# A minibinder against a DUF7448 domain-containing protein

The binder covers a loop-rich, largely acidic surface of this DUF7448 domain-containing protein, including adjacent tyrosines and a pair of cysteines. Structures here are computed, and every verdict on binding comes from a predicted interface score rather than a measurement.

Target: MGNITFETLLGLTIARITGLEVGSDDVVLLTECGRTFRMHHYRDCCEDVHLADITGDVADLIGSPILRAEEATSDASADVSDSSGTWTFYKLATRKGYVDIRWLGESNGYYSEAVDFEEVK

Starting binder, 73 residues: NKNYKPISYEEADKIMKMTRDYLIKKGIKLTLKNHNKYLKILLKKHGFAYKYMLGVAKPVRKFREALRKLLRQ

This is the structural model for those sequences.
Amino acid sequence: MGNITFETLLGLTIARITGLEVGSDDVVLLTECGRTFRMHHYRDCCEDVHLADITGDVADLIGSPILRAEEATSDASADVSDSSGTWTFYKLATRKGYVDIRWLGESNGYYSEAVDFEEVK
Amino acid sequence: NKNYKPISYEEADKIMKMTRDYLIKKGIKLTLKNHNKYLKILLKKHGFAYKYMLGVAKPVRKFREALRKLLRQ
């Protein structure tokens, strides 16, 4: 029963975020209750997985409970040249506003293109 | 159709490892660009098409990604 999904963030209050910027490959979310979460990519080899876009004001995610925490993916292969690609979309919202985060994973089709969301001990 | 033969998952895995090992041996940075350059050369040399390799690899990659999420907890 201990599966962690992006929806695990619902109802938690984020105290601090590090690494939430375009080009990042490691985003850390610290909650007020002391739980720590990461968006990152466990590297296979030679793929490129990074945060590509942020829309919204990141400060709106701090200090209020998360009301929306949504993850979706889509094929990005038409958007990349001569490779395989995956878009990963995250939506986070509090009463203060919405922040949309998009990651691009690019590979030769064999190596992982996933964003790995997990709780850090 | 193409002159290239179909590629199995095992053959794709072997060529992926050969490509990586070549980059390491030559001190070439392990980037997507560098890996793709040498991967395509090796695939062509062994009679495999890059597009067929993508078709074989994608379902297995997606299954592996899902399994990793389940096992990492």
């Amino acid at each position: 029963m201990g599966n962690i999904t992006f929806e695990t963030l619902l109802g938690l209050t984020i105290a601090r975020i590090t690494g939430l910027e375009v080009g990042s490959d490691d985003v850390v979310l610290l909650t007020e209750c002391g739980r720590t979460f990461r968006m990152h990519h466990y590297r296979d080899c030679c793929e490129d997985v990074h945060l590509a876009d942020i829309t919204g004001d990141v400060a709106d995610l701090i200090g209020s409970p998360i009301l929306r925490a949504e993850e979706a993916t889509s094929d990005a292969s038409a958007d990349v040249s001569d490779s395989s690609g995956t878009w990963t979309f995250y939506k986070l919202a509090t009463r203060k506003g919405y922040v949309d985060i998009r990651w691009l994973g690019e590979s030769n089709g064999y190596y992982s293109e996933a964003v790995d969301f997990e709780e850090v001990k | 159709n193409k002159n290239y033969k179909p590629i199995s998952y095992e053959e794709a895995d072997k060529i992926m490892k050969m490509t990586r090992d070549y980059l390491i041996k030559k001190g070439i940075k392990l980037t997507l660009k560098n890996h793709n350059k040498y991967l395509k050369i090796l695939l062509k040399k062994h009679g495999f098409a890059y597009k067929y390799m993508l078709g074989v690899a994608k379902p297995v990659r997606k299954f592996r990604e899902a399994l990793r999420k389940l096992l990492r907890q």

Each variant is built on and compared with the working design, the best so far. Target residues are labelled as such; all others are the binder's.

## p.Arg20Lys/p.Arg72Lys

Q: What does p.Arg20Lys/p.Arg72Lys do?

A: The modelled interface holds level, and neither mutation is kept. Lys20 in helix 1 still rests against target Cys45, while loop residue Lys72 retains the packing on target Tyr42 and the salt bridge to target Asp116. Either long cation seems adequate.

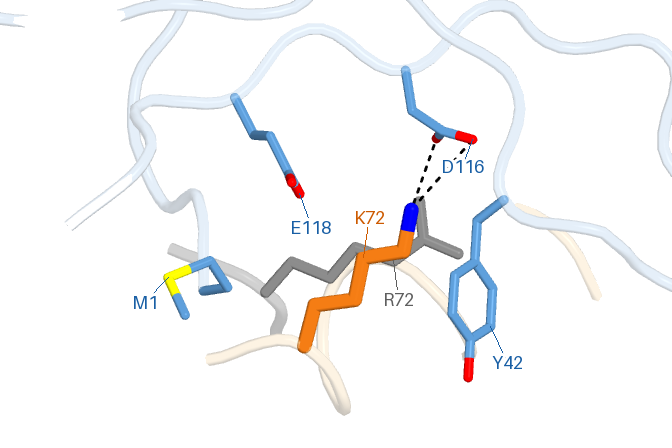
p.Arg72Lys near target Tyr42 and Asp116, with the old side chain gray, the new orange and target residues blue. Each close-up shows one of several predicted models, with close polar atoms joined by dashes; the description keeps to bonds found in a majority of the models.

## p.Ala57Asp/p.Lys58Ile/p.Arg64Pro

Q: How does helix 3 take p.Ala57Asp/p.Lys58Ile/p.Arg64Pro?

A: The modelled interface deteriorates sharply, with no reliable placement. Previously, Ala57 touched target Tyr110, Lys58 paired with target Asp75, and Arg64 bound target Asp44 and the Tyr110 backbone. Proline may disrupt the helix, and the added negative charge may be repelled.

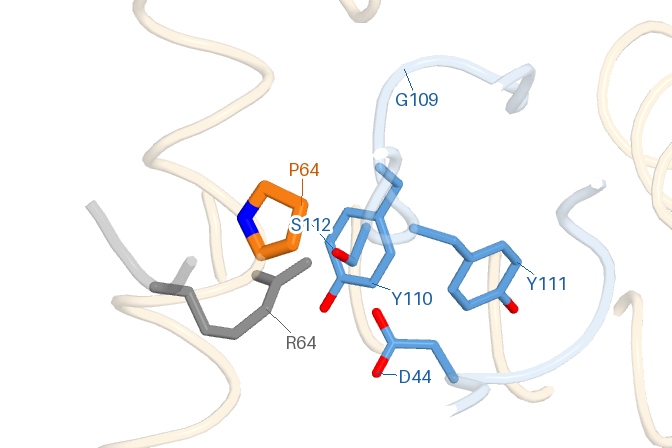
p.Arg64Pro, superimposed on the earlier pose, near target Asp44 and Tyr110.

## p.Asp13Glu

Q: What follows from p.Asp13Glu in helix 1?

A: It is expected to enhance affinity and becomes the working design. Both acids hydrogen-bond to and pack against target Tyr110. Leu30 gains a backbone hydrogen bond to target Arg43 while Tyr9 loses its bond to target Tyr110, leaving the cause unclear.

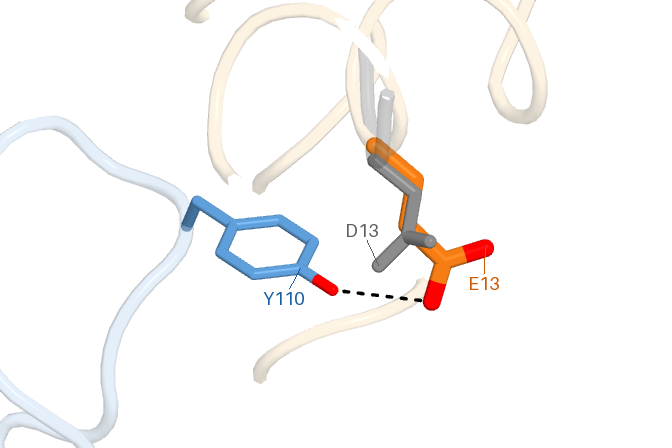
p.Asp13Glu beside target Tyr110.

## p.Thr31Asp/p.His35Phe

Q: What is the effect of p.Thr31Asp/p.His35Phe?

A: This is a far poorer predicted binder, lacking a dependable pose. Loop residue Thr31 only grazed target Cys46, but His35 in helix 2 packed there and hydrogen-bonded to target Asn108 and Tyr111. Phenylalanine cannot make those bonds, though Asp31 may share the blame.

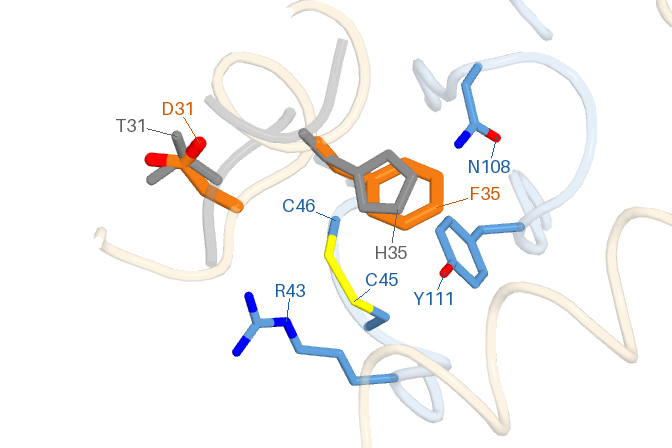
p.Thr31Asp/p.His35Phe, overlaid on the earlier pose, near target Cys46, Asn108 and Tyr111.

## p.Leu30Phe/p.Leu32Glu/p.Arg61Ala

Q: How does p.Leu30Phe/p.Leu32Glu/p.Arg61Ala fare?

A: It is expected to hurt greatly, and its placement is uncertain. Leu30 covered the target cysteines, Leu32 lay against target Glu106 and Ser107, and Arg61 in helix 3 spanned target Gly109 through Glu113. Alanine lacks that reach, and Glu32 would plausibly repel target Glu106.

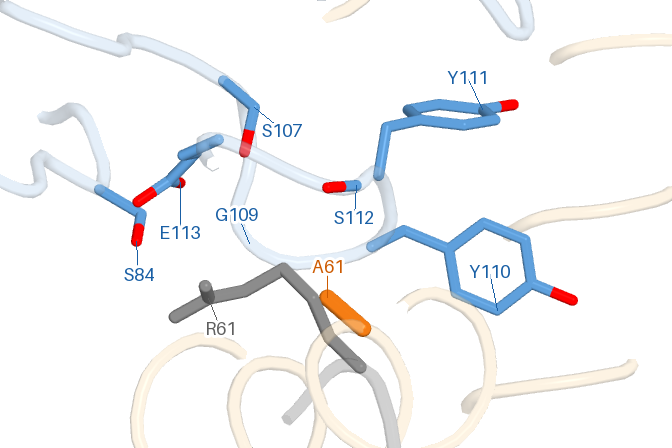
p.Arg61Ala near target Gly109 through Glu113.

## p.Ala57Asn

Q: Does p.Ala57Asn matter?

A: Predicted affinity is essentially unchanged, so alanine stays. Asparagine keeps the contact with target Tyr110, adds one with target Gly109 and hydrogen-bonds to the target Asn108 backbone. The new bond may merely repay the cost of shedding water.

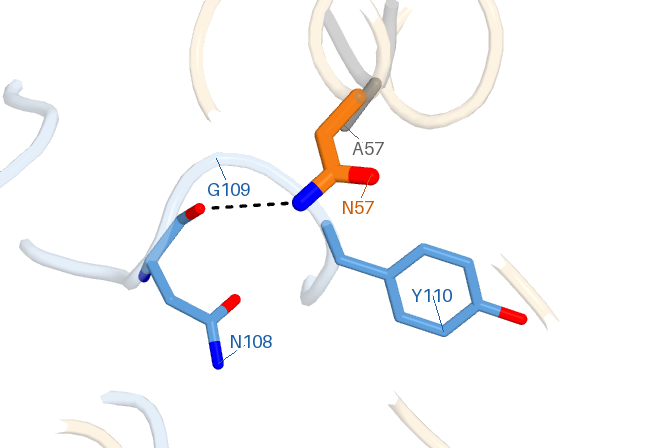
p.Ala57Asn beside target Asn108, Gly109 and Tyr110.

## p.Arg64Met/p.Arg68Lys

Q: What comes of p.Arg64Met/p.Arg68Lys in helix 3?

A: The variant roughly ties by the score and is set aside. Met64 gives up the hydrogen bond to the target Tyr110 backbone, while position 68 switches its salt bridge from target Asp44 to Asp116. Neither arginine appears indispensable.

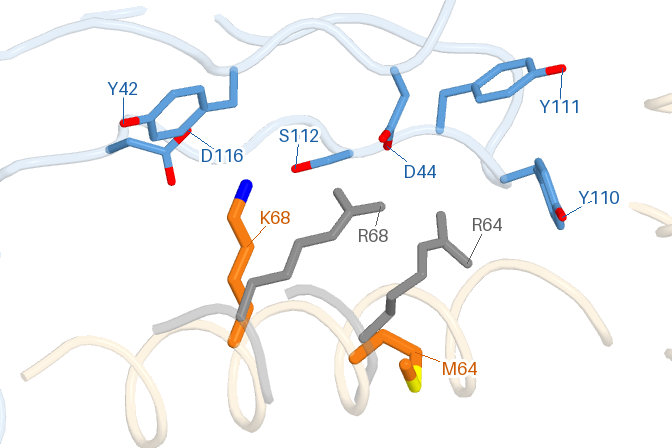
p.Arg64Met/p.Arg68Lys near target Asp44, Tyr110 and Asp116.

## p.Tyr9His/p.Glu65Ala

Q: Where does p.Tyr9His/p.Glu65Ala lead?

A: A large drop in affinity is expected. His9 in helix 1 replaces packing on target Tyr110 with a hydrogen bond. Ala65 in helix 3 loses glutamate's bonds to target Ser112 and the Glu113 backbone, and its packing on target Ala114. Arg61 also loses contacts, suggesting that the grip on this loop loosens.

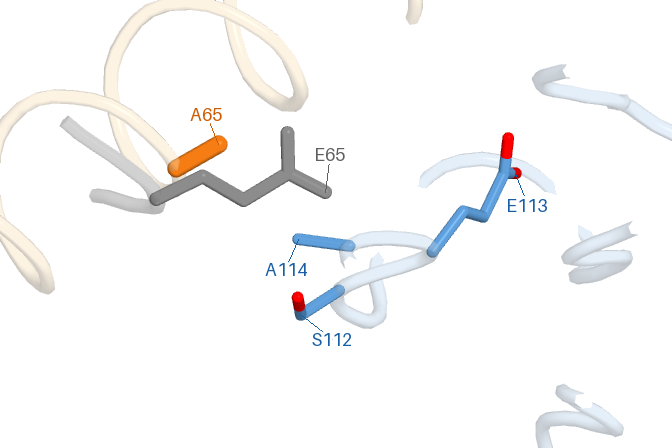
p.Glu65Ala near target Ser112, Glu113 and Ala114.

## p.Leu30Phe/p.Leu54His/p.Lys58Asn

Q: How does p.Leu30Phe/p.Leu54His/p.Lys58Asn compare?

A: It is inferior by the score. Phe30 keeps target Cys46 but loses target Cys45 and Arg43. In helix 3, His54 leaves target Asn108 for Ser83 and Ser84, and Asn58 trades the salt bridge with target Asp75 for a hydrogen bond to target Ser84. The new contacts apparently fail to compensate.

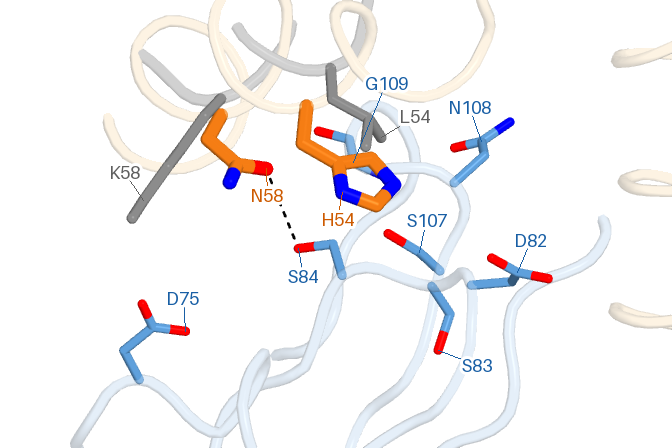
p.Leu54His/p.Lys58Asn near target Asp75, Ser83, Ser84 and Asn108.

## p.Arg61Lys/p.Arg72Asp

Q: What happens with p.Arg61Lys/p.Arg72Asp?

A: The modelled interface deteriorates. Lys61 still pairs with target Glu113 but loses the bond to the target Gly109 backbone and the packing on target Tyr110 through Ser112. Asp72 leaves target Tyr42. Arginine's broad, flat tip may matter at 61, although the acid at 72 could also contribute.

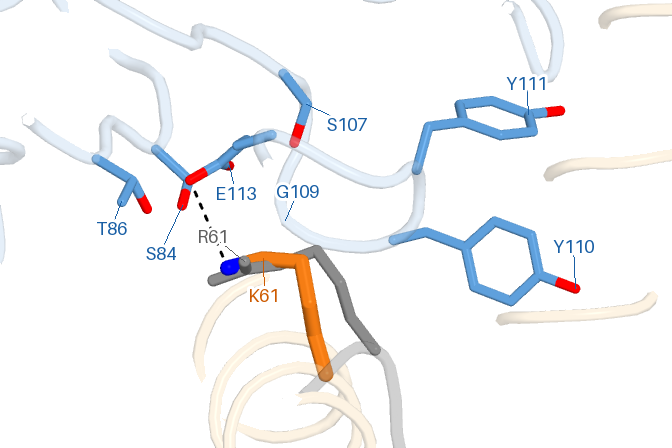
p.Arg61Lys near target Gly109, Tyr110, Tyr111 and Glu113.

## p.Thr31Asp/p.His35Met/p.Met53Glu

Q: What results from p.Thr31Asp/p.His35Met/p.Met53Glu?

A: Affinity is expected to fall steeply, and no trustworthy pose emerges. Thr31 and helix 3's Met53 only brushed target Cys46 and Asn108, respectively, whereas His35 was closely engaged. Losing histidine's hydrogen bonds and adding acids near an acidic surface are both plausible causes.

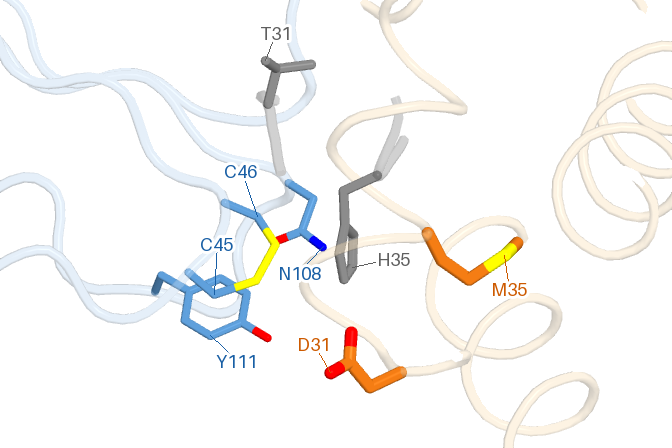
p.Thr31Asp/p.His35Met near target Cys46, Asn108 and Tyr111.

## p.Asn36Thr/p.Leu67Glu

Q: What does p.Asn36Thr/p.Leu67Glu bring?

A: The modelled interface improves, and both mutations carry forward. In helix 2, Asn36 only skimmed the target, whereas Thr36 hydrogen-bonds to target Asn108, as Tyr50 now does too. Position 67 in helix 3 makes no lasting contact either way. The new bonds may help, but some others vanish, and neither mutation is tested alone.

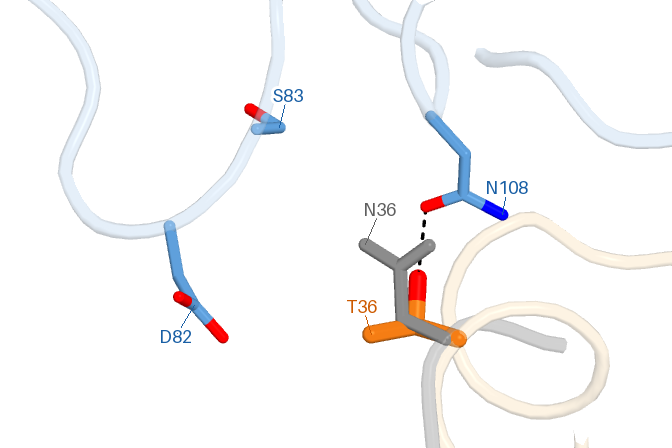
p.Asn36Thr near target Asp82, Ser83 and Asn108.

## p.Glu13Asp/p.Leu54Val/p.Phe63Lys

Q: How does p.Glu13Asp/p.Leu54Val/p.Phe63Lys turn out?

A: This better predicted binder becomes the working design. The restored Asp13 still engages target Tyr110, the smaller Val54 still touches target Asn108, and position 63 in helix 3 remains without steady contact. Tyr9 regains target Tyr110 and Leu32 its backbone bond to target Cys46, while Thr36 and Tyr50 lose their new bonds. These shifts do not clearly explain the gain.

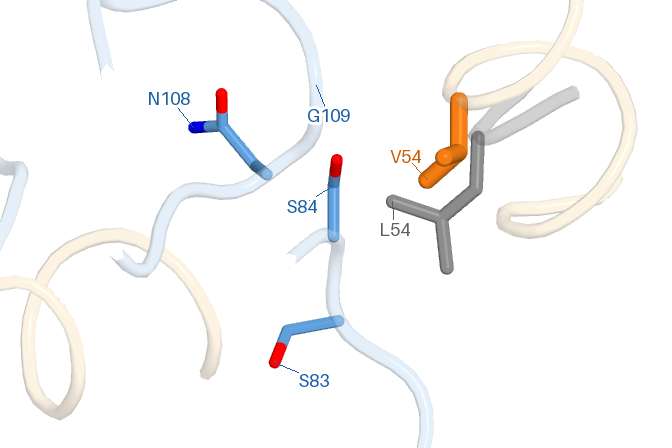
p.Leu54Val near target Asn108 and Gly109.

## p.Tyr9Lys/p.Val54Asn

Q: What is the verdict on p.Tyr9Lys/p.Val54Asn?

A: It is expected to reduce affinity greatly. Lys9 abandons target Tyr110, Asn54 only grazes target Asn108, and Tyr50 loses its packing. Nonpolar surface at one or both mutated positions probably helps seat the binder.

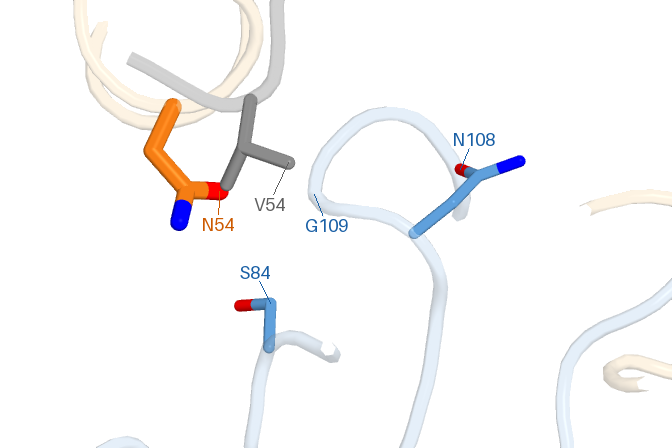
p.Val54Asn near target Ser84, Asn108 and Gly109.

## p.Tyr50Lys

Q: What does p.Tyr50Lys do in helix 3?

A: The variant is far inferior by the score and cannot be placed reliably. Tyr50 lay against target Asp82 and Asn108. Although lysine could pair with the acid, this lone mutation suggests that the ring matters more, for packing or for the binder's fold.

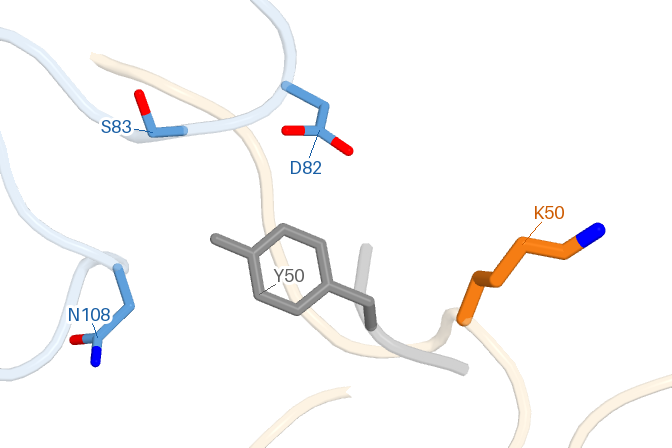
p.Tyr50Lys, superimposed on the earlier pose, near target Asp82 and Asn108.

## p.His35Met/p.Val54Gln/p.Arg61Leu

Q: How does p.His35Met/p.Val54Gln/p.Arg61Leu perform?

A: The modelled interface deteriorates badly. Met35 keeps only target Cys46, and Gln54 leaves target Asn108 to hydrogen-bond with target Ser77. Leu61 touches target Tyr111 and Ser112 but lacks arginine's hydrogen bonds and salt bridge. Packing alone seems a poor substitute on this polar loop.

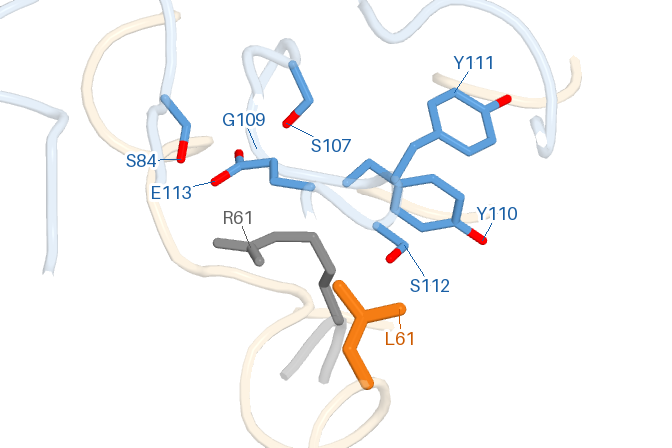
p.Arg61Leu near target Ser84, Tyr111, Ser112 and Glu113.

## What this target wants

The best design carries p.Asn36Thr/p.Leu54Val/p.Phe63Lys/p.Leu67Glu and is a far better predicted binder than the start, with a confidently modelled interface.

Final binder: NKNYKPISYEEADKIMKMTRDYLIKKGIKLTLKNHTKYLKILLKKHGFAYKYMVGVAKPVRKKREAERKLLRQ

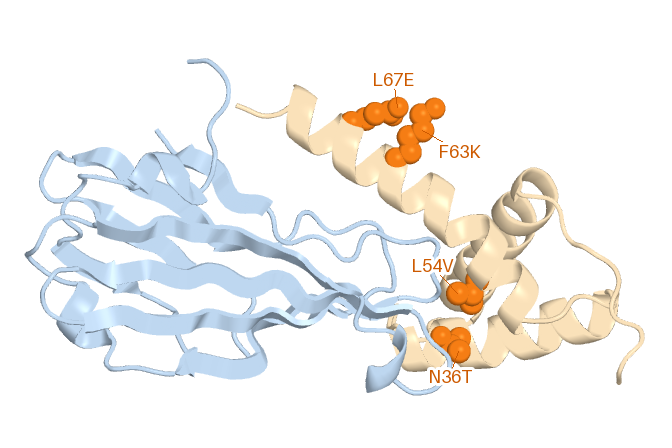
The final complex, with the target pale blue, the binder pale orange and side chains that differ from the start as orange spheres.

The predictions favor surrounding the target loop from Asn108 to Ala114. His35, Arg61 and Glu65 supply hydrogen bonds, and Arg61 also pairs with target Glu113. Aromatic Tyr9 and either acid at 13 meet target Tyr110, while Tyr50 and an aliphatic residue at 54 cover target Asn108. Leu30 and Leu32 hold the area around target Cys46.

There is latitude for lysine at 20, 68 and 72, asparagine at 57 and methionine at 64, and the best design has charged residues at 63 and 67, off the interface. The predictions disfavor replacing Tyr9, His35, Tyr50, Arg61 or Glu65, making 54 polar, putting proline in helix 3, or adding acids at 31, 32, 53, 57 or 72. Of these warnings, only the one for Tyr50 rests on a single mutation; the rest are inferred from combinations.